# Reshaping a minibinder for a Yersinia DUF3168 protein

Our target was a DUF3168 domain-containing protein from Yersinia.

Target sequence: MKRFDIKTTIVELLKLNGLIVRFPTAVSIQENTYTLFSGDMSESYSPVGMDKTKYYSELDIDFVVLAYDEQLCNTILTQVLNIIIQDSTYVVLSELNIKVTSISTSQGFSNSDRDSTDIAYAYGQTIKINYIEG

Starting binder: DNYDWSVRRLGGFFLFRVRNAKDPKEIVFFVLPASEFSSSSEVLAFLRDNLDEYLPPDASPDMARQIRRILANQ

The two are predicted to dock like this:
Amino acid sequence: MKRFDIKTTIVELLKLNGLIVRFPTAVSIQENTYTLFSGDMSESYSPVGMDKTKYYSELDIDFVVLAYDEQLCNTILTQVLNIIIQDSTYVVLSELNIKVTSISTSQGFSNSDRDSTDIAYAYGQTIKINYIEG
Amino acid sequence: DNYDWSVRRLGGFFLFRVRNAKDPKEIVFFVLPASEFSSSSEVLAFLRDNLDEYLPPDASPDMARQIRRILANQ
């Protein structure tokens, strides 16, 4: 299964670009910083062409950022997207024999229903990676 | 010692938040993958049964006690 190689590569690229990435856990929120989680994957497959030796795959990876500062949440999610969509991501994955056809994002989702006294923000997005495995 | 809490889904995550209403900067989030649970109730039951694994070590004693109380009532 290539999905674990893809997620590992994505998380390593984020870390190489200066982000701290965590798996889901509990945190106490700290001032002047963020907590970025890499979460669930979901994946679907379909055969490519008539010989059925290759599959078109669509991998979704969820991310969420927690911070006291809404602008920081938006900045971190923007950095996540910008790092992942770089040409170098395609190259690194190609070296693992993963032919990425597109990388996109869903519209972000946010904790817009916070009460007025809640100073913590939770913002998220889904990164969608389409690739051919065969 | 007024601690409030909520649990909700945000994308592919469930977020269980416990906050000191008198000191809103005292907040703990439990972030869990939504694929493992079909409801908020399942998340809370899981945390009740597994809290020692998830409780942040830097949570105050009052926060930890309130988290245990909240989960015990679920």

Every structure and outcome here was predicted by a model, so take them as plausible but unmeasured.

## The strand along the target's edge

Step 1 gave the binder methionine in place of Phe29, lysine in place of Pro33 and valine in place of Tyr54. The computed result was weaker binding than the starting design, which remained our parent. Met29, on the binder's third strand, kept its backbone pairing with target Val27 but lost target Ala120, perhaps filling that hydrophobic patch less well than a ring.

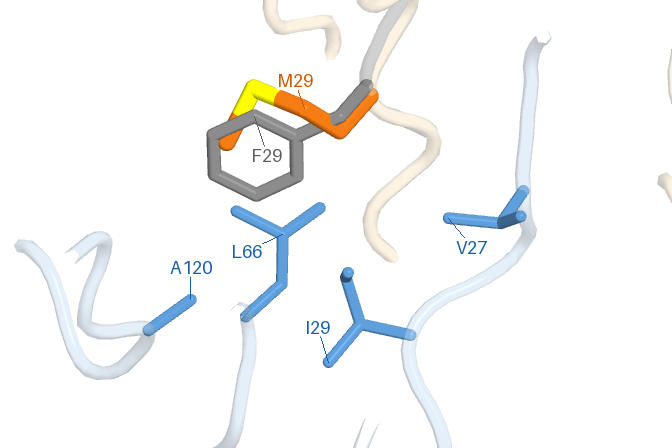
Methionine (orange) in place of binder Phe29 (gray), with target Val27, Ile29, Leu66 and Ala120 (blue). Only one of the repeated predictions is pictured each time, with dashes for its possible hydrogen bonds; the discussion ignores those that don't recur across predictions.

Step 2 tried glutamate in place of Asp4, methionine in place of Pro33 and arginine in place of Tyr54: no predicted gain, no loss. Met33 reached beyond target Pro24 to Gly39 and Asp40, but binder Arg19 lost its hydrogen bond to target Thr117. The parent stayed.

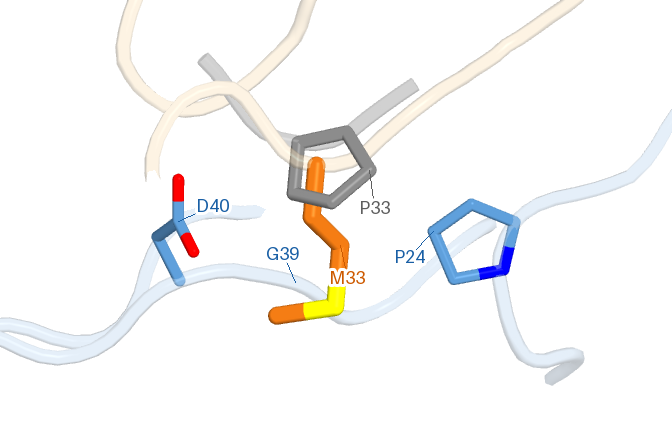
Methionine in place of binder Pro33, with target Pro24, Gly39 and Asp40.

Step 3, with arginine in place of Lys25 and tyrosine in place of Pro33, looked neither better nor worse than the parent in the model, and was set aside. Arg25, in a loop, preserved the salt bridge to target Glu31. Tyr33 added contact with target Gly39 and Asp40, while binder Arg8 let go of target Asn111.

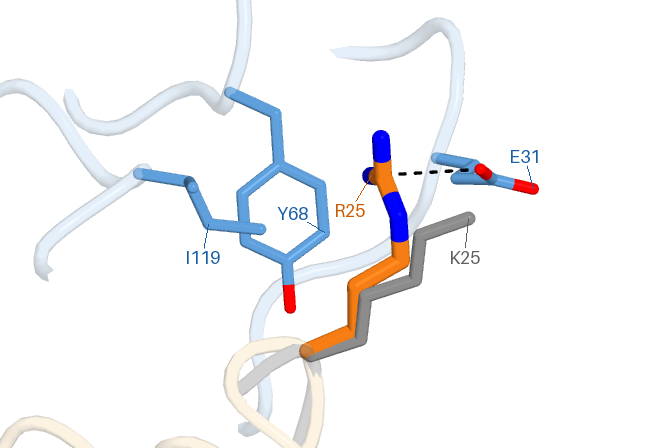
Arginine in place of binder Lys25, with target Glu31, Tyr68 and Ile119.

Step 4 brought valine in place of Arg8, proline in place of Gly11 and tyrosine in place of Pro33. What that did, basically, was boost predicted binding, giving us a new parent. Pro11 rested against target Phe109, which glycine had only grazed, and may have stiffened its loop. Val8 touched target Asn111 without arginine's hydrogen bond. Tyr33 made the same contacts as in step 3, so it probably wasn't the whole explanation.

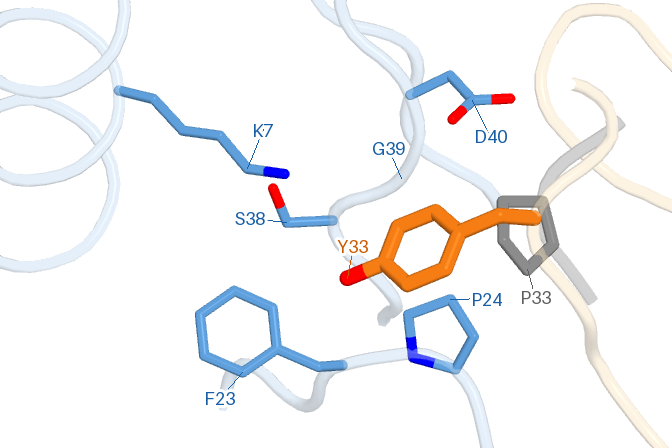
Tyrosine in place of binder Pro33, with target Pro24, Gly39 and Asp40.

## The first two strands and their connecting loop

Step 5 put alanine in place of Leu10, histidine in place of Pro11 and tyrosine in place of Asp58. Computed binding was far weaker, with no reliable placement on the target. In the parent, Leu10 and Pro11 had leaned on target Phe109, and Asp58 had hydrogen-bonded to target Ser28; disturbing any of these could have mattered.

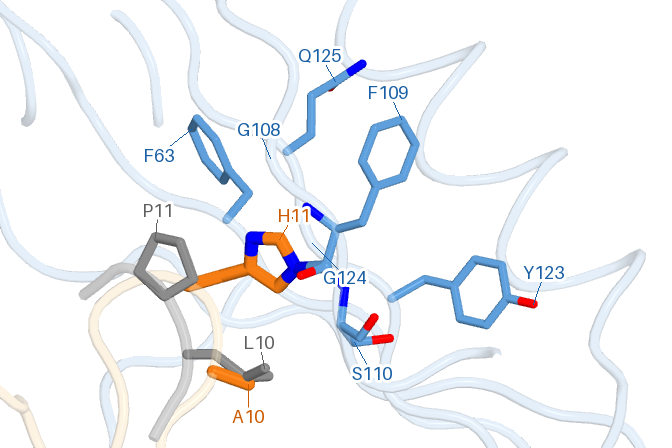
Histidine in place of binder Pro11 and alanine in place of Leu10, near target Gly108, Phe109 and Ser110.

Step 6 tried leucine in place of Pro11 and glutamine in place of Arg17: one to drop, predicted to bind far worse. The model couldn't settle on a complex, though neutral glutamine could not have kept Arg17's salt bridge from the second strand to target Asp118.

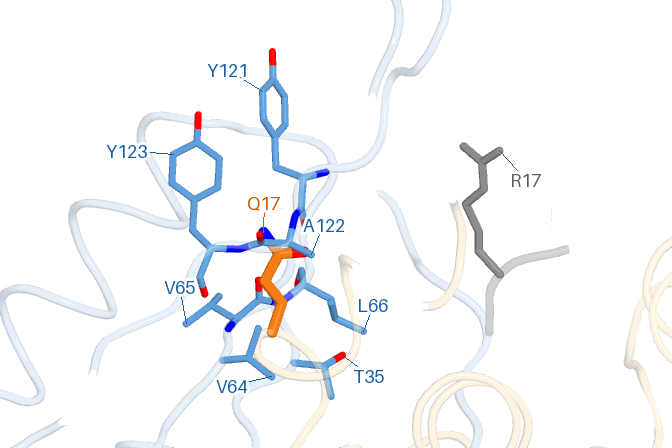
Glutamine in place of binder Arg17, overlaid on the parent's pose, near target Val64, Leu66 and Ala122.

Step 7, with tyrosine in place of Pro11, methionine in place of Phe13 and tyrosine in place of Val28, looked like a worse binder than the parent in the model. Both tyrosines gained contacts, but Met13 lost the ring's packing with target Pro24, Ser38, Asp62 and Phe63. Binder Ile27 also lost its backbone hydrogen bond to target Ile29. The new contacts apparently didn't compensate.

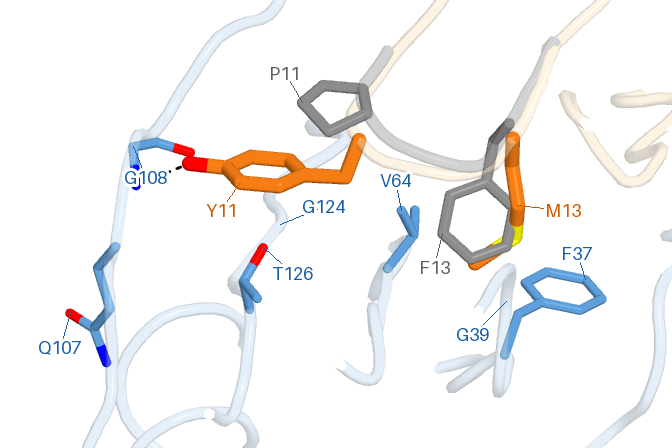
Methionine in place of binder Phe13 and tyrosine in place of Pro11, with target Phe37, Val64, Gly108 and Gly124.

Step 8 brought alanine in place of Pro11, lysine in place of Arg17 and alanine in place of Asp58. What that did was sharply reduce predicted binding, leaving no trustworthy complex to inspect. Keeping a positive charge at position 17 wasn't enough when the side chains facing target Phe109 and Ser28 were trimmed too.

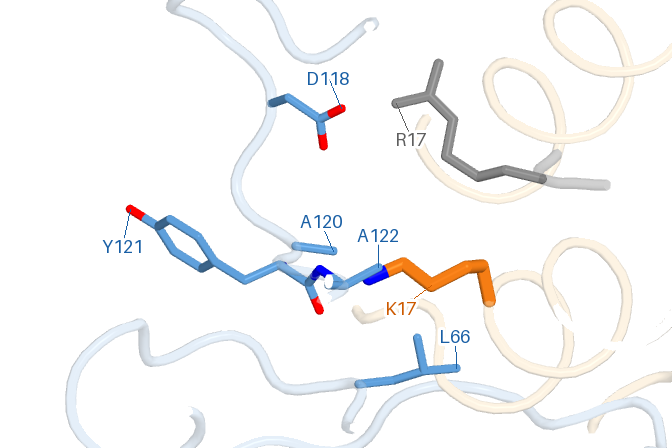
Lysine in place of binder Arg17, overlaid on the parent's pose, near target Leu66, Asp118 and Ala120.

Step 9 put glutamate in place of Ser6, tyrosine in place of Phe13 and valine in place of Ala59. The computed result was far weaker binding. Position 6 switched its hydrogen bond from target Asp113 to Asn111, and Tyr13 kept only target Val64 from phenylalanine's broad footprint. That snug site may have had no room for a hydroxyl. Backbone hydrogen bonds to target Ile29 and Asp40 disappeared as well.

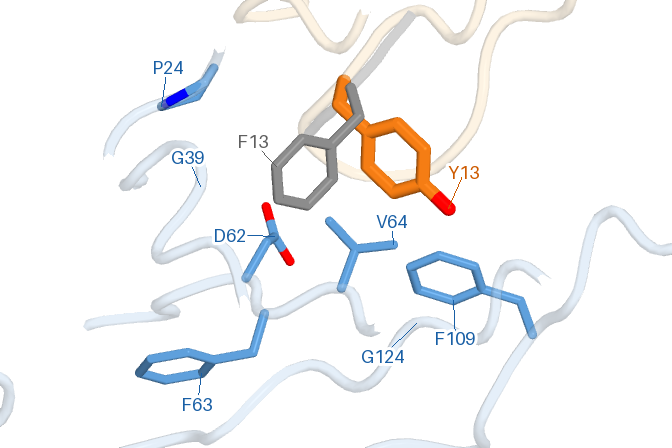
Tyrosine in place of binder Phe13, with target Pro24, Gly39, Asp62, Phe63 and Val64.

## The paired strand and its neighbouring loops

Step 10 tried tyrosine in place of Arg17, alanine in place of Phe29 and asparagine in place of Pro56: a discard, expected to bind worse. Each change gave something up. Tyr17 lost the salt bridge to target Asp118, little Ala29 fell short of target Leu66 and Ala120, and Asn56 only brushed target Ala26 and Val27, where proline had nestled.

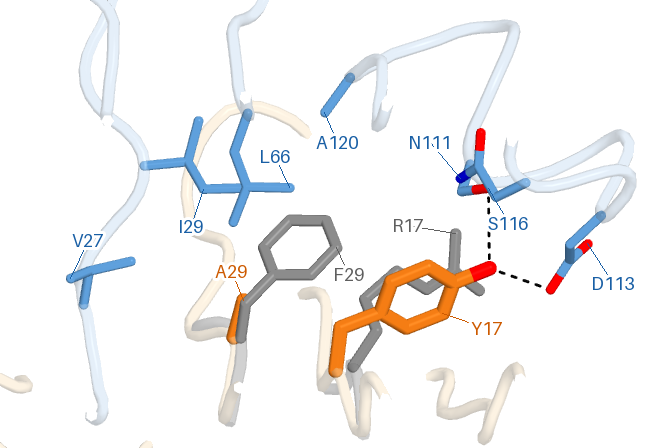
Alanine in place of binder Phe29 and tyrosine in place of Arg17, with target Ile29, Leu66, Asn111 and Ala120.

Step 11, with tyrosine in place of Gly12 and methionine in place of Ile27, looked far worse than the parent in the model, which found no convincing arrangement. Gly12 had sat close to target Asp40 and Asp62, and Ile27 had paired with target Ile29. A bulky ring may not have suited that loop, but the two changes weren't separated.

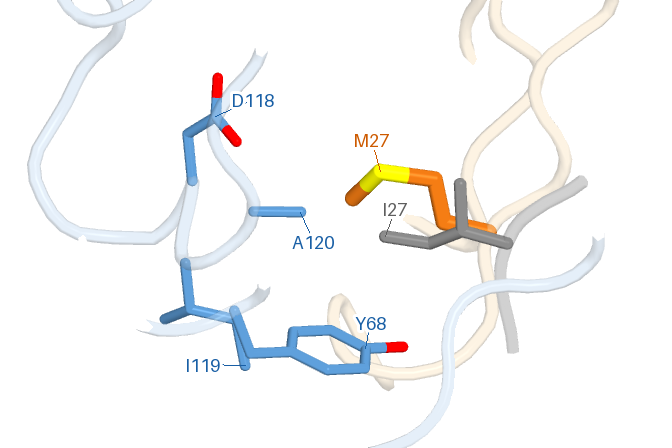
Methionine in place of binder Ile27, with target Tyr68, Asp118, Ile119 and Ala120.

Step 12 brought valine in place of Ile27, glutamate in place of Val31 and aspartate in place of Tyr54. Basically, that cut predicted binding steeply, and the binder's position became uncertain. Val31 had lain against target Pro24 and Phe37, hydrophobic surroundings where burying a charge would probably have been costly.

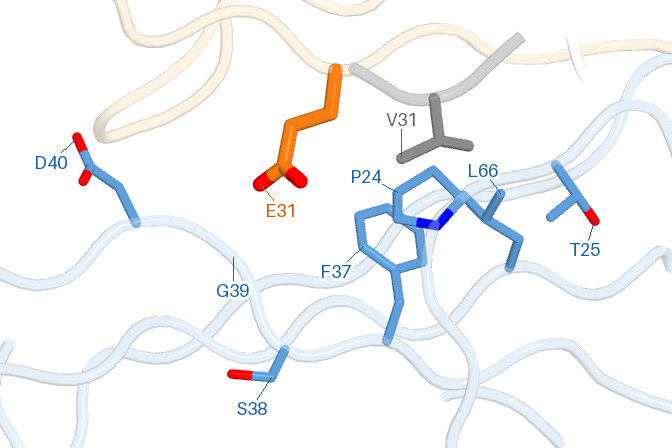
Glutamate in place of binder Val31, with target Pro24, Thr25 and Phe37.

Step 13 put tryptophan in place of Phe14, arginine in place of Lys25 and glutamate in place of Tyr54. Computed binding was tighter, and all three were carried forward. Arg25 bridged to target Glu31 as lysine had, Trp14 made no lasting target contact, and Glu54, in the helix, only skimmed target Ala26. Those contacts didn't explain the gain. It may have been indirect: binder Gly12 regained a backbone hydrogen bond to target Asp62, and binder Ile27 settled against target Ile29 and Tyr68.

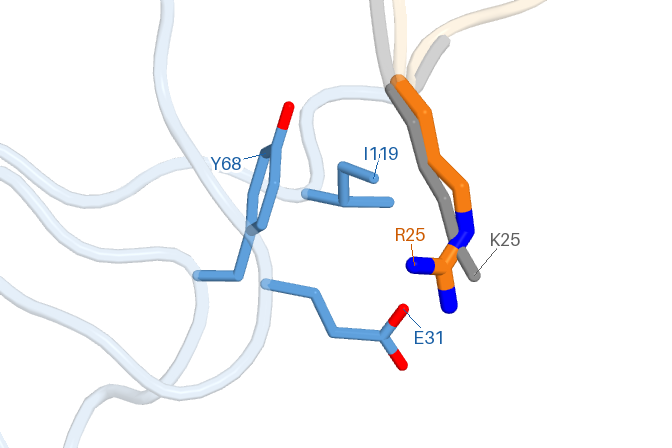
Arginine in place of binder Lys25, beside target Glu31, Tyr68 and Ile119.

## The face around target Val64 and Leu66

Step 14 tried isoleucine in place of Leu10 and phenylalanine in place of Leu32: a keeper, predicted to bind better, and our new parent. Position 10 shifted from target Phe109 to Val64 and Ser110, while position 32 still hardly reached target Pro24. Isoleucine, branched near the backbone, generally suits strands, which may have helped.

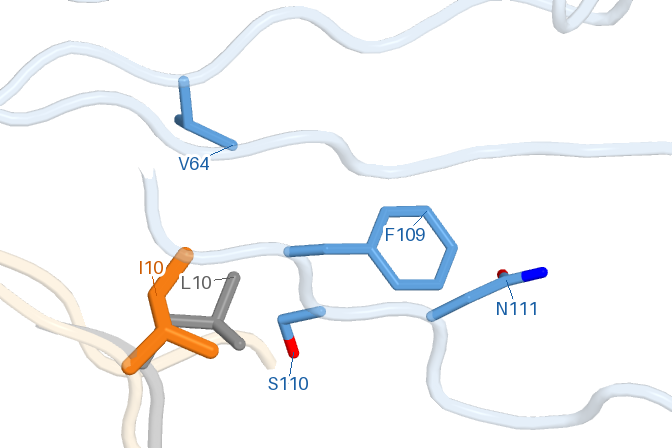
Isoleucine in place of binder Leu10, with target Val64, Phe109 and Ser110.

Step 15, with tyrosine in place of Phe29, leucine in place of Phe32 and aspartate in place of Pro57, looked level with the parent in the model, so the parent stayed. Tyr29 met target Ile29, Leu66 and Ala122 just as phenylalanine had, and the other two made little or no target contact. Restoring Leu32 without evident cost hinted that Ile10 had mattered more in step 14.

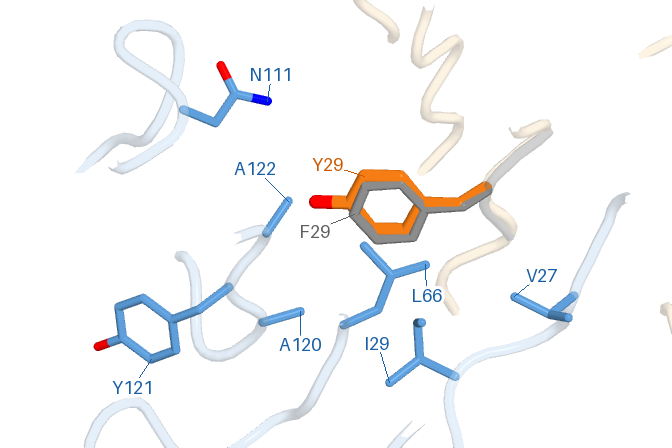
Tyrosine in place of binder Phe29, with target Val27, Ile29, Leu66 and Ala122.

Step 16 brought leucine in place of Phe13, leucine in place of Phe30 and tryptophan in place of Asp58. What that did was greatly reduce predicted binding. Leu13 retained only target Phe37 and Val64, while Leu30 still touched target Ala26. Trp58 traded hydrogen bonds with target Ser28 and Gln30 for packing, and the backbone pairing with target Ile29 broke again.

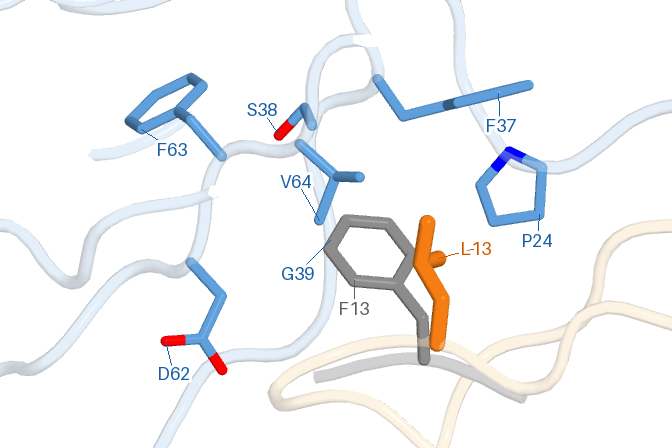
Leucine in place of binder Phe13, with target Pro24, Phe37, Asp62 and Val64.

## What this target wants

The best design came from step 14 and was predicted to bind far better than the start. It carried Val8, Pro11 and Tyr33 from step 4, Trp14, Arg25 and Glu54 from step 13, and finally Ile10 and Phe32.

Final binder: DNYDWSVVRIPGFWLFRVRNAKDPREIVFFVFYASEFSSSSEVLAFLRDNLDEELPPDASPDMARQIRRILANQ

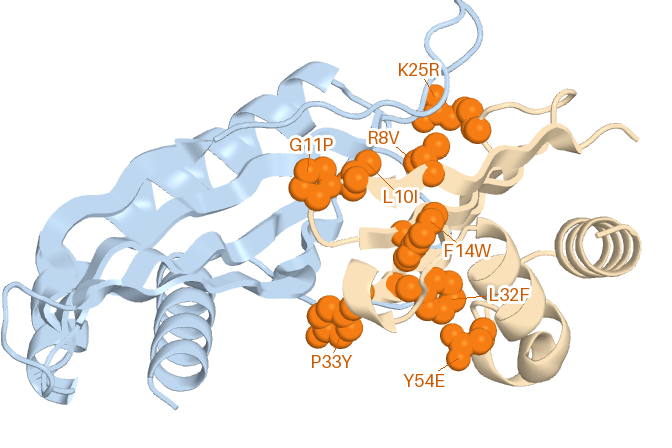
The final complex, with the target pale blue, the binder pale orange and side chains that differ from the start as orange spheres.

Because changes always came in groups, the lessons for single positions are inferences. The predictions favored a strand whose positions 27, 29 and 31 paired backbone to backbone with target Ile29, Val27 and Thr25, with an aromatic ring at 29 and hydrophobic side chains at 27 and 31. Alongside it, they favored phenylalanine at binder position 13, against target Phe37 and Val64, preceded by isoleucine, proline and glycine at 10 to 12.

Around that core, they favored arginine at binder position 17 for target Asp118, a positive charge at 25 for target Glu31, and a hydrogen-bonding aspartate at 58 for target Ser28. They went against designs that replaced binder Phe13, even with tyrosine, gave up Pro11, put bulk at 12 or charge at 31, or gained packing while breaking the strand pairing.